The target is an EVE domain-containing protein from Eubacteriales.

Target sequence: MRKFLTPFNINKYDAISAYNSLDEIDWTIRTKMKVGDEVYFYCSNPIQKVLMKGVVTKAEVTFDEMIDDSKFYKNEKDVKVDNGRNYIRIKILNIYSKDKSDLLTFEYLKDNGLKGYIQSAQMLDKNKELYDYINKVDNM

Starting binder sequence: GLDKLSDKEKYEFFKEVIKELKKLAKTKRSKRLLEDIEQLLSLLEKAIKREEKGEDYEEYSPPYGIYPPEVYAQMIVDVIEKFEEEVKASQ

A model of the two together, with the target as the first chain:
Amino acid sequence: MRKFLTPFNINKYDAISAYNSLDEIDWTIRTKMKVGDEVYFYCSNPIQKVLMKGVVTKAEVTFDEMIDDSKFYKNEKDVKVDNGRNYIRIKILNIYSKDKSDLLTFEYLKDNGLKGYIQSAQMLDKNKELYDYINKVDNM
Amino acid sequence: GLDKLSDKEKYEFFKEVIKELKKLAKTKRSKRLLEDIEQLLSLLEKAIKREEKGEDYEEYSPPYGIYPPEVYAQMIVDVIEKFEEEVKASQ
Repeated sequence: MRKFLTPFNINKYDAISAYNSLDEIDWTIRTKMKVGDEVYFYCSNPIQKVLMKGVVTKAEVTFDEMIDDSKFYKNEKDVKVDNGRNYIRIKILNIYSKDKSDLLTFEYLKDNGLKGYIQSAQMLDKNKELYDYINKVDNM
Repeated sequence: GLDKLSDKEKYEFFKEVIKELKKLAKTKRSKRLLEDIEQLLSLLEKAIKREEKGEDYEEYSPPYGIYPPEVYAQMIVDVIEKFEEEVKASQ
């Protein structure tokens, strides 16, 4: 089982509201993932914290199979369109309490192995210090 | 001020500011904030180039943490303010 850290832009897509309403969401993440891989969602500027954890339930979701989450986009132009690409289906496992998410801030992550700003999904298996820290907080 | 500068002019301005901040980074935290500013400057430069080329960034399709130049420029300002607070507090 692999673990990934991936950013999301709440100013374009309200993933927090989406996961409060839907159990699963189909993501445009380019990184190859497999069923059972775990994903930590980092909310980028302005919040700058890991807020949620999910698990991949389907690695190759076609546009026709996609769950309708269009109402959670801030701008209709950014809603998913059929471009022949597959999506990654991720089921929510945890929306963290304030106590946990406050330990998963950009500054705390930087103190514990994060090398810089998070622009795309990254495999935590290659960063043992960060992997161990996030797992420690997750299991509290 | 900064509102009047183009994105490229802001980039060059921040490069000069960084030279001065290097002289002031004495604490562990101020050195880390300076590293963050330097990384954000690199991201600003990349964002400017993306806009100039009009590139379609499928890899960067929403939702993810890639921003237009004006957002990176504001992030640089915000971290410089934190840097200045740290320097003042360490006197």

Every structure and outcome described here is a computed prediction, and no binding was measured.

## Mutant 1: Tyr67

The first substitution takes binder tyrosine 67 to valine. This loop tyrosine rests against target Ser44 and hydrogen-bonds to it. The mutant underperforms the starting design in silico and cannot be placed reliably on the target. Valine probably lacks the reach to replace the ring, and it has no hydroxyl.

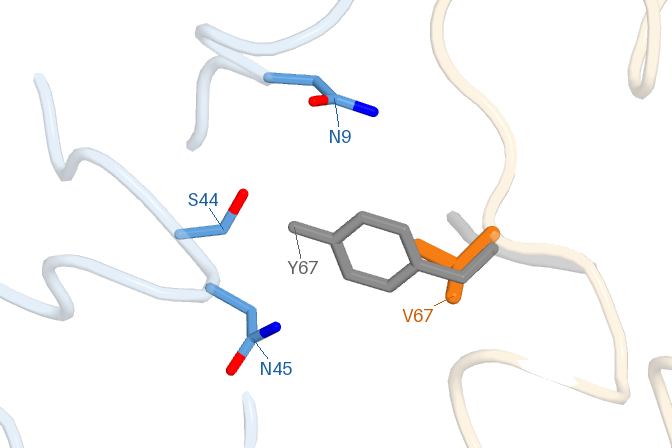
Tyrosine 67 to valine, overlaid on the earlier pose near target Asn9, Ser44 and Asn45, with the old side chain gray, the new one orange and target residues blue. Only one of the repeated predictions is pictured each time, with dashes for its possible hydrogen bonds; the description keeps to bonds found in a majority of the models.

## Mutant 2: Asp36 and Glu58

Binder aspartate 36 goes to serine and glutamate 58 to proline. Asp36, on helix 2, forms a salt bridge with target Lys110 and lies against Tyr117, while the loop glutamate has no steady partner. The pair is predicted to be harmful, leaving the binding mode uncertain. Either the lost charge pair or a stiffened loop could be responsible.

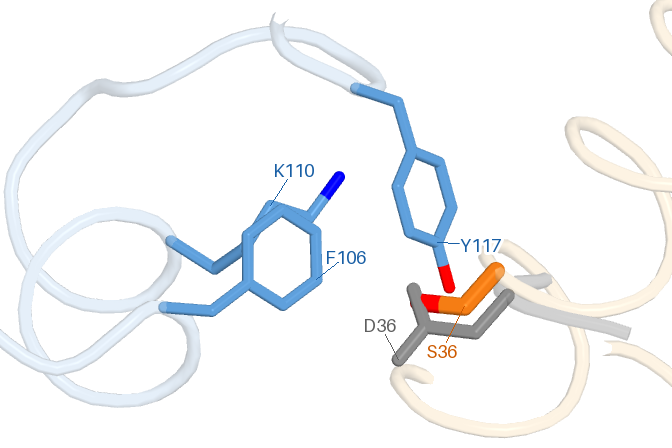
Aspartate 36 to serine, with target Phe106, Lys110 and Tyr117.

## Mutant 3: Val79

On binder helix 3, valine 79, which only grazes target Tyr117, changes to isoleucine. This is a poorer predicted binder, with no dependable pose. The extra carbon may crowd its surroundings, though so faint a contact explains little.

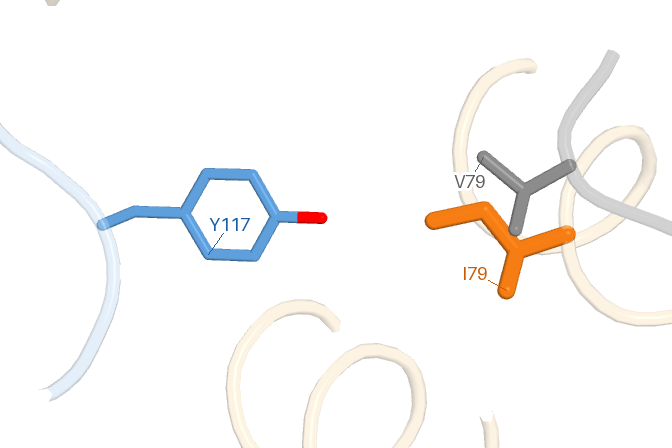
Valine 79 to isoleucine, beside target Tyr117.

## Mutant 4: Leu43 and Met75

Binder leucine 43 goes to alanine and methionine 75 to glutamine. The leucine, on helix 2, touches target Tyr117 and Gln119; the methionine, on helix 3, touches target Asn45 and Tyr117. The combination is computed to be unfavorable, and no clear complex emerges. Removing nonpolar surface around the target tyrosine is a plausible cause.

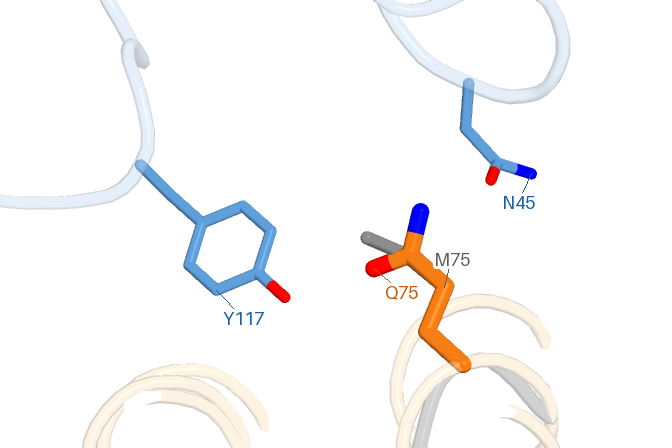
Methionine 75 to glutamine, overlaid on the earlier pose near target Asn45 and Tyr117.

## Mutant 5: Arg32 and Pro62

Here the binder changes arginine 32 to asparagine and proline 62 to lysine. The helix 2 arginine pairs with target Asp111, while the loop proline meets target Lys12 and hydrogen-bonds through its backbone to Thr28. The mutant underperforms in silico, and its placement is doubtful. Losing the salt bridge, loosening the loop, or both may be to blame.

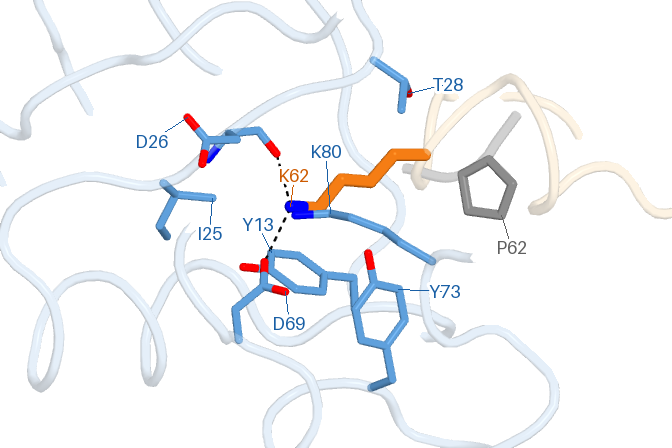
Proline 62 to lysine, with target residues including Tyr13, Thr28 and Tyr73.

## Mutant 6: Arg29 and Asp36

On binder helix 2, arginine 29 goes to lysine and aspartate 36 to tyrosine. The originals form salt bridges with target Glu107 and Lys110, respectively, and the aspartate also touches target Tyr117. These substitutions are predicted to be harmful, and the interface is unresolved. Lysine keeps its predecessor's charge, so the aspartate is the likelier loss, though it is not tested alone.

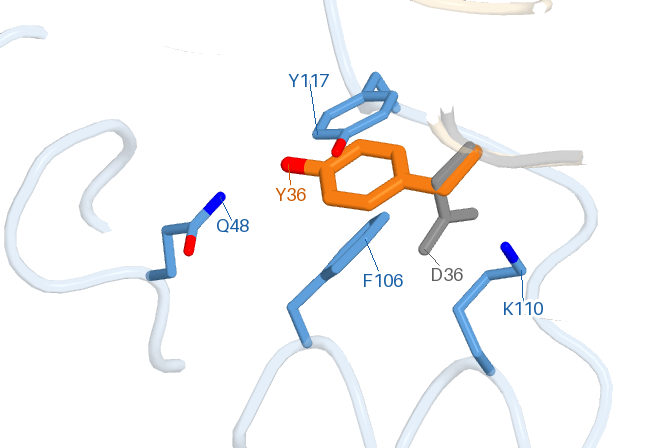
Aspartate 36 to tyrosine, overlaid on the earlier pose near target Phe106, Lys110 and Tyr117.

## Mutant 7: Leu40 and Glu58

Binder leucine 40 changes to phenylalanine and glutamate 58 to glutamine. The helix 2 leucine sits against target Tyr117; the glutamate makes no lasting contact. The result is a poorer predicted binder without a trustworthy pose. Phenylalanine may fit badly in the leucine's space, although the lost loop charge could also matter.

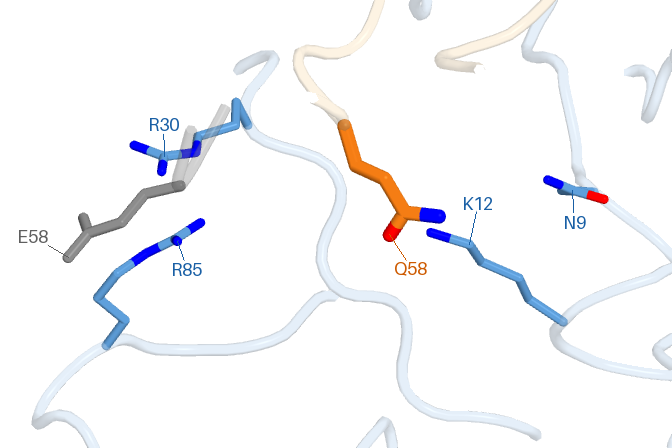
Glutamate 58 to glutamine, overlaid on the earlier pose near target Lys12, Arg30 and Arg85.

## Mutant 8: Tyr64

In the binder loop, tyrosine 64, which brushes target Pro7, Asn9 and Gln119, goes to tryptophan. The substitution is predicted to be harmless but offers no gain, so the starting design remains the best design so far. Tryptophan only skims target Pro7, Asn9 and Thr28, suggesting that neither ring contributes much in this pose.

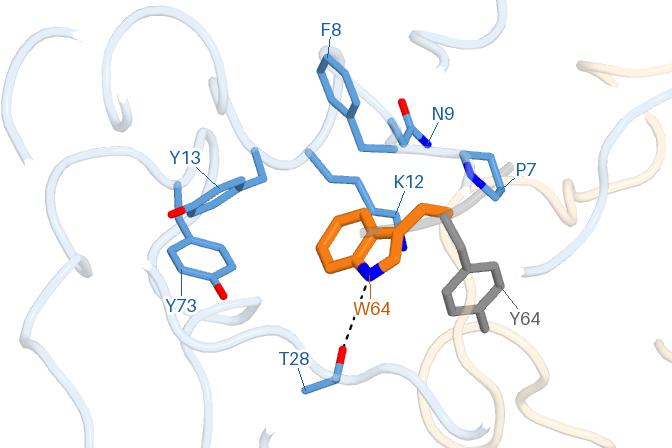
Tyrosine 64 to tryptophan, with target residues including Pro7, Asn9 and Thr28.

## Mutant 9: Tyr67

Binder tyrosine 67, the partner of target Ser44, now goes to threonine. This is computed to be unfavorable, with no convincing docked arrangement. A hydroxyl on a short side chain apparently cannot stand in for one carried on a ring.

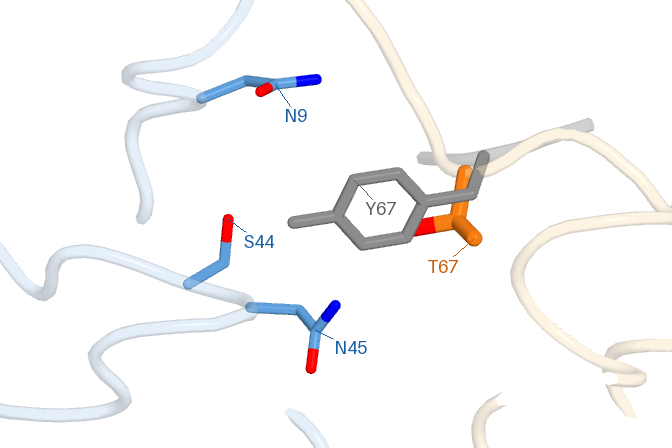
Tyrosine 67 to threonine, overlaid on the earlier pose near target Asn9, Ser44 and Asn45.

## Mutant 10: Gly65

Binder glycine 65, a loop residue in light contact with target Pro7, Ile118 and Gln119, changes to proline. The mutant outperforms the start by a wide margin in silico and becomes the best design so far.

The proline nestles against target Pro7 and Ser44. Nearby, binder Glu58 gains a salt bridge to target Lys12, while binder Tyr60 and Ser61 engage target Thr28 through packing and a backbone hydrogen bond, respectively. Proline restricts the backbone and probably favors a loop shape that suits this surface.

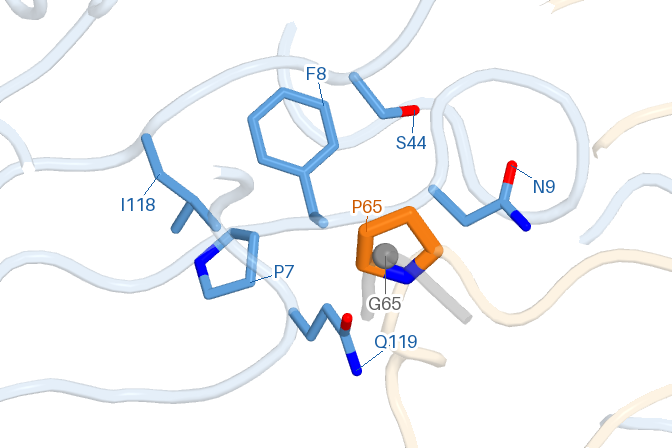
Glycine 65 to proline, with target residues including Pro7, Ser44 and Gln119.

## Mutant 11: Pro63 and Pro65

Binder proline 63 goes to tyrosine and proline 65 back to glycine. The former makes a backbone hydrogen bond with target Asn9 and touches Lys12 and Tyr13; the latter rests on target Pro7 and Ser44. The pair is computed to be roughly neutral and is not kept.

The pose shifts. The tyrosine lies against target Trp27, Thr28 and Tyr73 and hydrogen-bonds to Tyr73 and Lys80, while the glycine bonds backbone to backbone with target Gln119. Binder Pro62 takes over the bond to target Asn9, and binder Glu58 loses its salt bridge. The new contacts may offset the loss of Pro65.

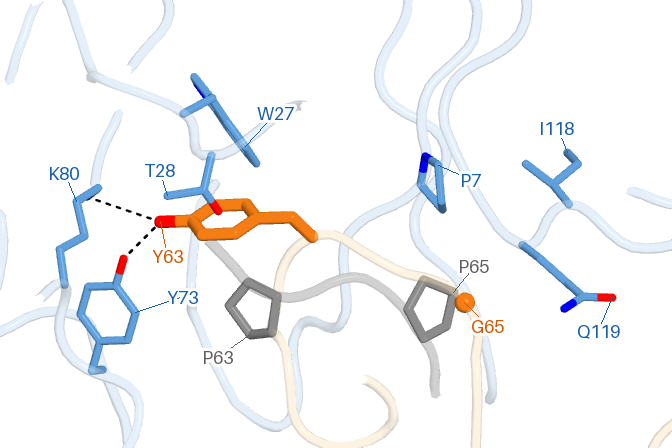
Proline 63 to tyrosine and proline 65 to glycine, with target residues including Trp27, Tyr73 and Gln119.

## Mutant 12: Pro62 and Pro63

Binder proline 62 changes to leucine and proline 63 to aspartate. The first lies on target Tyr13 and Trp27, and the second contacts target Asn9, Lys12 and Tyr13. This is a much poorer predicted binder.

Leucine bonds through its backbone to target Asn9 and touches Tyr13, Trp27 and Tyr73; aspartate hydrogen-bonds to target Thr28 and the Ile29 backbone. However, binder Glu58, Tyr60 and Ser61 lose the contacts gained with Pro65. Leucine's bulk or a partly buried aspartate charge may be costly.

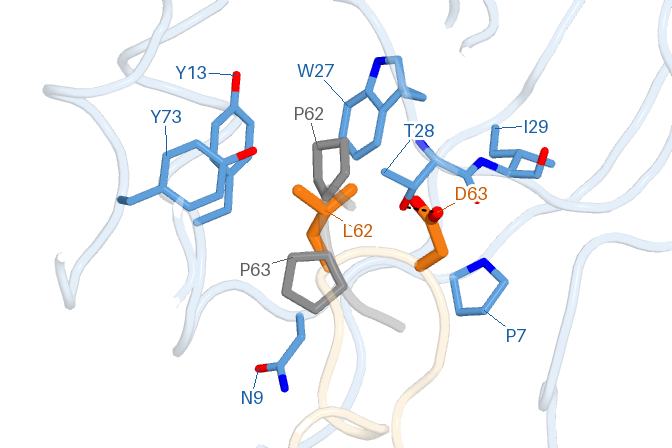
Proline 62 to leucine and proline 63 to aspartate, with target residues including Tyr13, Trp27 and Thr28.

## Mutant 13: Glu59 and Tyr60

In the binder loop, glutamate 59 goes to leucine and tyrosine 60 to aspartate. The glutamate's backbone hydrogen-bonds to target Arg85; the tyrosine lies against target Thr28 and Arg30, hydrogen-bonding to the latter. The mutant underperforms in silico. Aspartate forms a salt bridge with target Arg30, but leucine makes only glancing contact, and binder Arg32 approaches the like-charged target Lys110. The new bridge may not repay the lost ring packing.

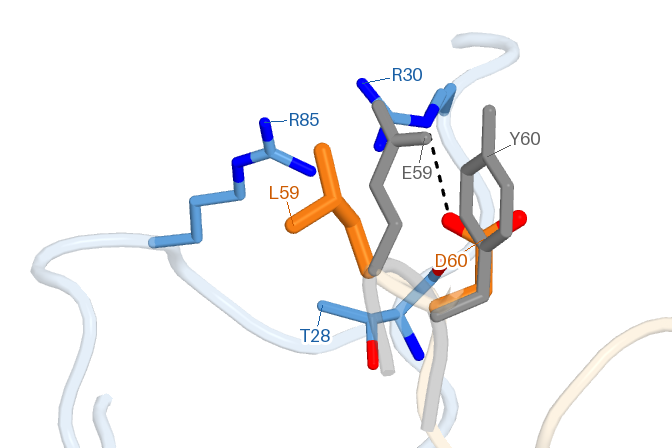
Glutamate 59 to leucine and tyrosine 60 to aspartate, with target Thr28, Arg30 and Arg85.

## Mutant 14: Gln39 and Leu43

On binder helix 2, glutamine 39 goes to glutamate and leucine 43 to phenylalanine. The glutamine touches target Gly116 and Tyr117 and hydrogen-bonds to the Tyr117 backbone; the leucine touches target Gln119. The pair is predicted to be helpful, and both join Pro65 in the best design so far.

Glutamate preserves the glutamine's contacts, while phenylalanine spans target Tyr117 and Gln119. Binder Tyr67 gains contact with target Asn9, and binder Met75 leaves target Tyr117. The larger ring plausibly covers this patch better, though neither substitution is isolated.

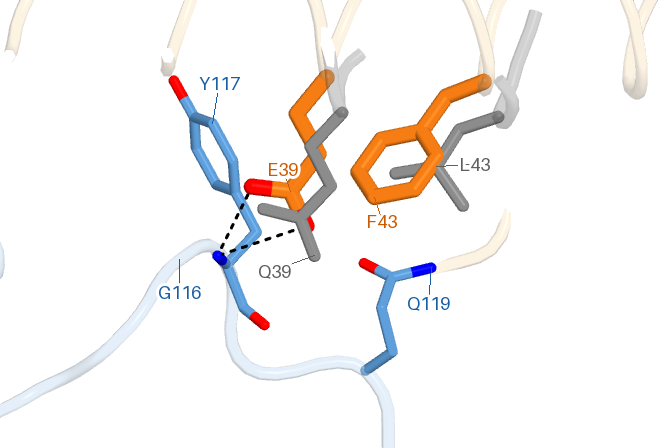
Glutamine 39 to glutamate and leucine 43 to phenylalanine, with target Gly116, Tyr117 and Gln119.

## Mutant 15: Leu40 and Ser61

Binder leucine 40 changes to isoleucine and serine 61 to alanine. The leucine contacts target Tyr117. The loop serine hydrogen-bonds to target Tyr73, touches Lys80 and holds Thr28 through its backbone. The combination is computed to be strongly unfavorable. Isoleucine still reaches target Tyr117, but alanine merely rests against Thr28. The lost hydrogen bonds are a likely cause, although isoleucine's branching may also disturb the helix.

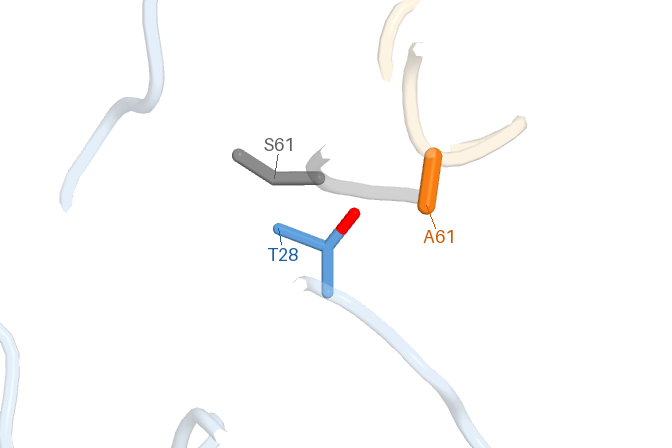
Serine 61 to alanine beside target Thr28, with the old binder overlaid on the new pose.

## Mutant 16: Lys82

On binder helix 3, lysine 82, which forms a salt bridge with target Glu107, goes to glutamate. This single substitution is predicted to be very harmful, and the binder no longer docks reliably. Reversing the charge probably turns attraction into repulsion.

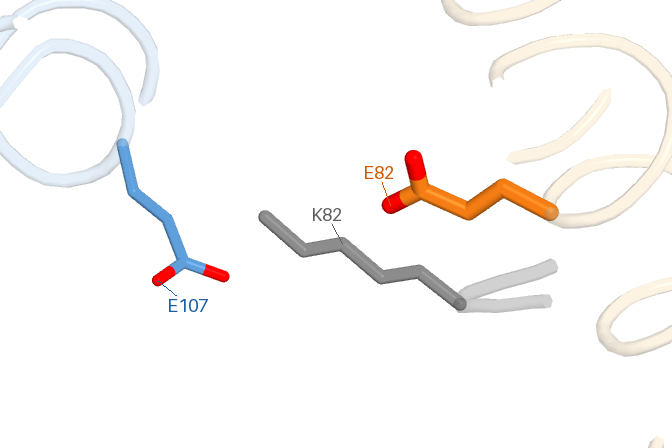
Lysine 82 to glutamate, beside target Glu107.

## Mutant 17: Leu40 and Glu59

Binder leucine 40 goes to arginine and glutamate 59 to asparagine. The leucine lies on target Tyr117, and the glutamate now pairs with target Arg30. The mutant underperforms badly in silico, leaving no pose worth interpreting. A charge at a nonpolar contact and a lost salt bridge could each contribute.

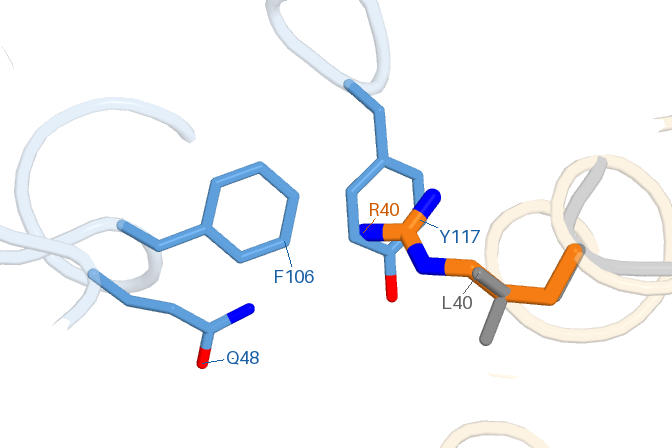
Leucine 40 to arginine, overlaid on the earlier pose near target Gln48, Phe106 and Tyr117.

## Mutant 18: Pro62 and Pro63

Binder proline 62 changes to valine and proline 63 to asparagine. The first touches target Tyr13 and Trp27; the second meets target Lys12, Tyr13 and Tyr73 and bonds to the Asn9 backbone. This is a better predicted binder, and both substitutions are carried forward.

Valine keeps the aromatic contacts and takes over the backbone bond to target Asn9. Asparagine fits against target Trp27 and Ile29, hydrogen-bonding to Thr28 and the Pro7 backbone. Binder Tyr64 moves from target Pro7 to Arg30. Compared with the earlier leucine and aspartate, the smaller valine and a neutral amide able to donate hydrogen bonds may suit this site better, although helix 2 has also changed since then.

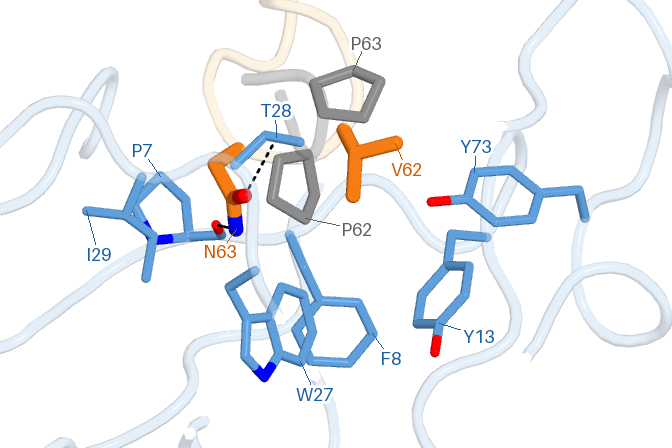
Proline 62 to valine and proline 63 to asparagine near target Pro7, Tyr13, Trp27 and Thr28, with the old binder overlaid on the new pose.

## Mutant 19: Tyr67

Binder tyrosine 67 goes to lysine. The tyrosine now lies against target Asn9 and Asn45 and hydrogen-bonds to Ser44 and the Asn45 backbone. The substitution is computed to be unfavorable. Lysine retains those hydrogen bonds and also bonds to target Asn9, but the ring's packing disappears, and binder Tyr64 loses its bond to the target Arg30 backbone. Together with valine and threonine, this suggests that the ring itself matters.

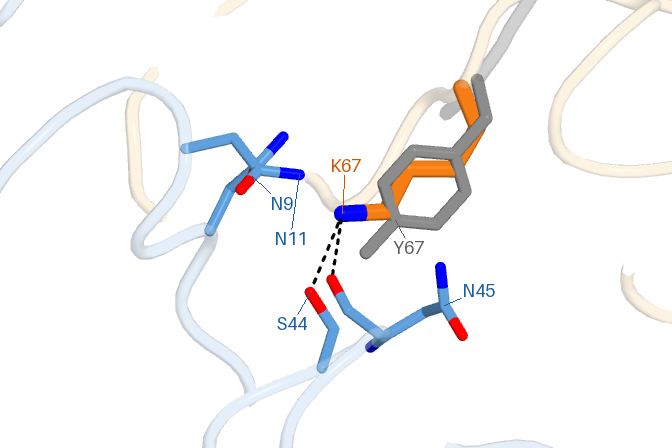
Tyrosine 67 to lysine, with target Asn9, Asn11, Ser44 and Asn45.

## The final design and what the target favors

The best design overall is mutant 18, a far better predicted binder than the start, with a confidently modelled interface. It carries glutamine 39 to glutamate, leucine 43 to phenylalanine, proline 62 to valine, proline 63 to asparagine and glycine 65 to proline.

Final binder sequence: GLDKLSDKEKYEFFKEVIKELKKLAKTKRSKRLLEDIEELLSFLEKAIKREEKGEDYEEYSVNYPIYPPEVYAQMIVDVIEKFEEEVKASQ

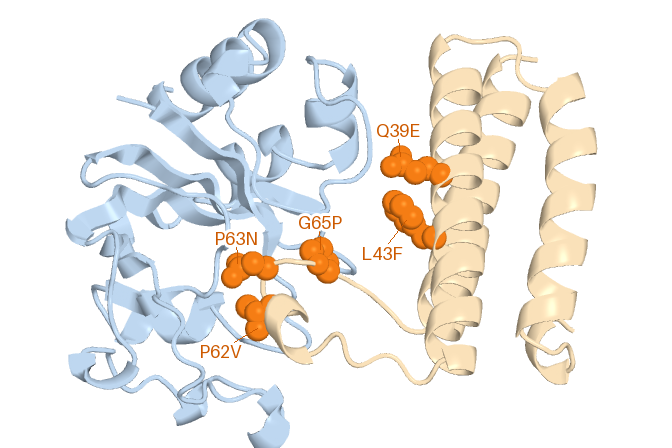
The final complex, with the target pale blue, the binder pale orange and side chains that differ from the start as orange spheres.

On the binder's helices, the predictions favor nonpolar Leu40 and Phe43 against target Tyr117, with Glu39 hydrogen-bonding to that tyrosine's backbone and Met75 resting on target Asn45. Complementary charges flank this patch: positive at binder positions 29 and 82 for target Glu107, positive at 32 for target Asp111, and negative at 36 for target Lys110. Of these charges, only Lys82 is tested alone.

In the binder loop, they favor proline at 65, the clearest single gain, and tyrosine at 67 near target Ser44. Paired substitutions also support a compact nonpolar residue at 62 against target Tyr13 and Trp27, a neutral amide at 63, a hydrogen-bonding serine at 61, and Glu59 and Tyr60 beside target Arg30.

The predictions argue against reversing the binder's charge at 82 or removing its ring at 67 and, less directly, against replacing Asp36 or Leu40, or combining leucine at 62 with aspartate at 63.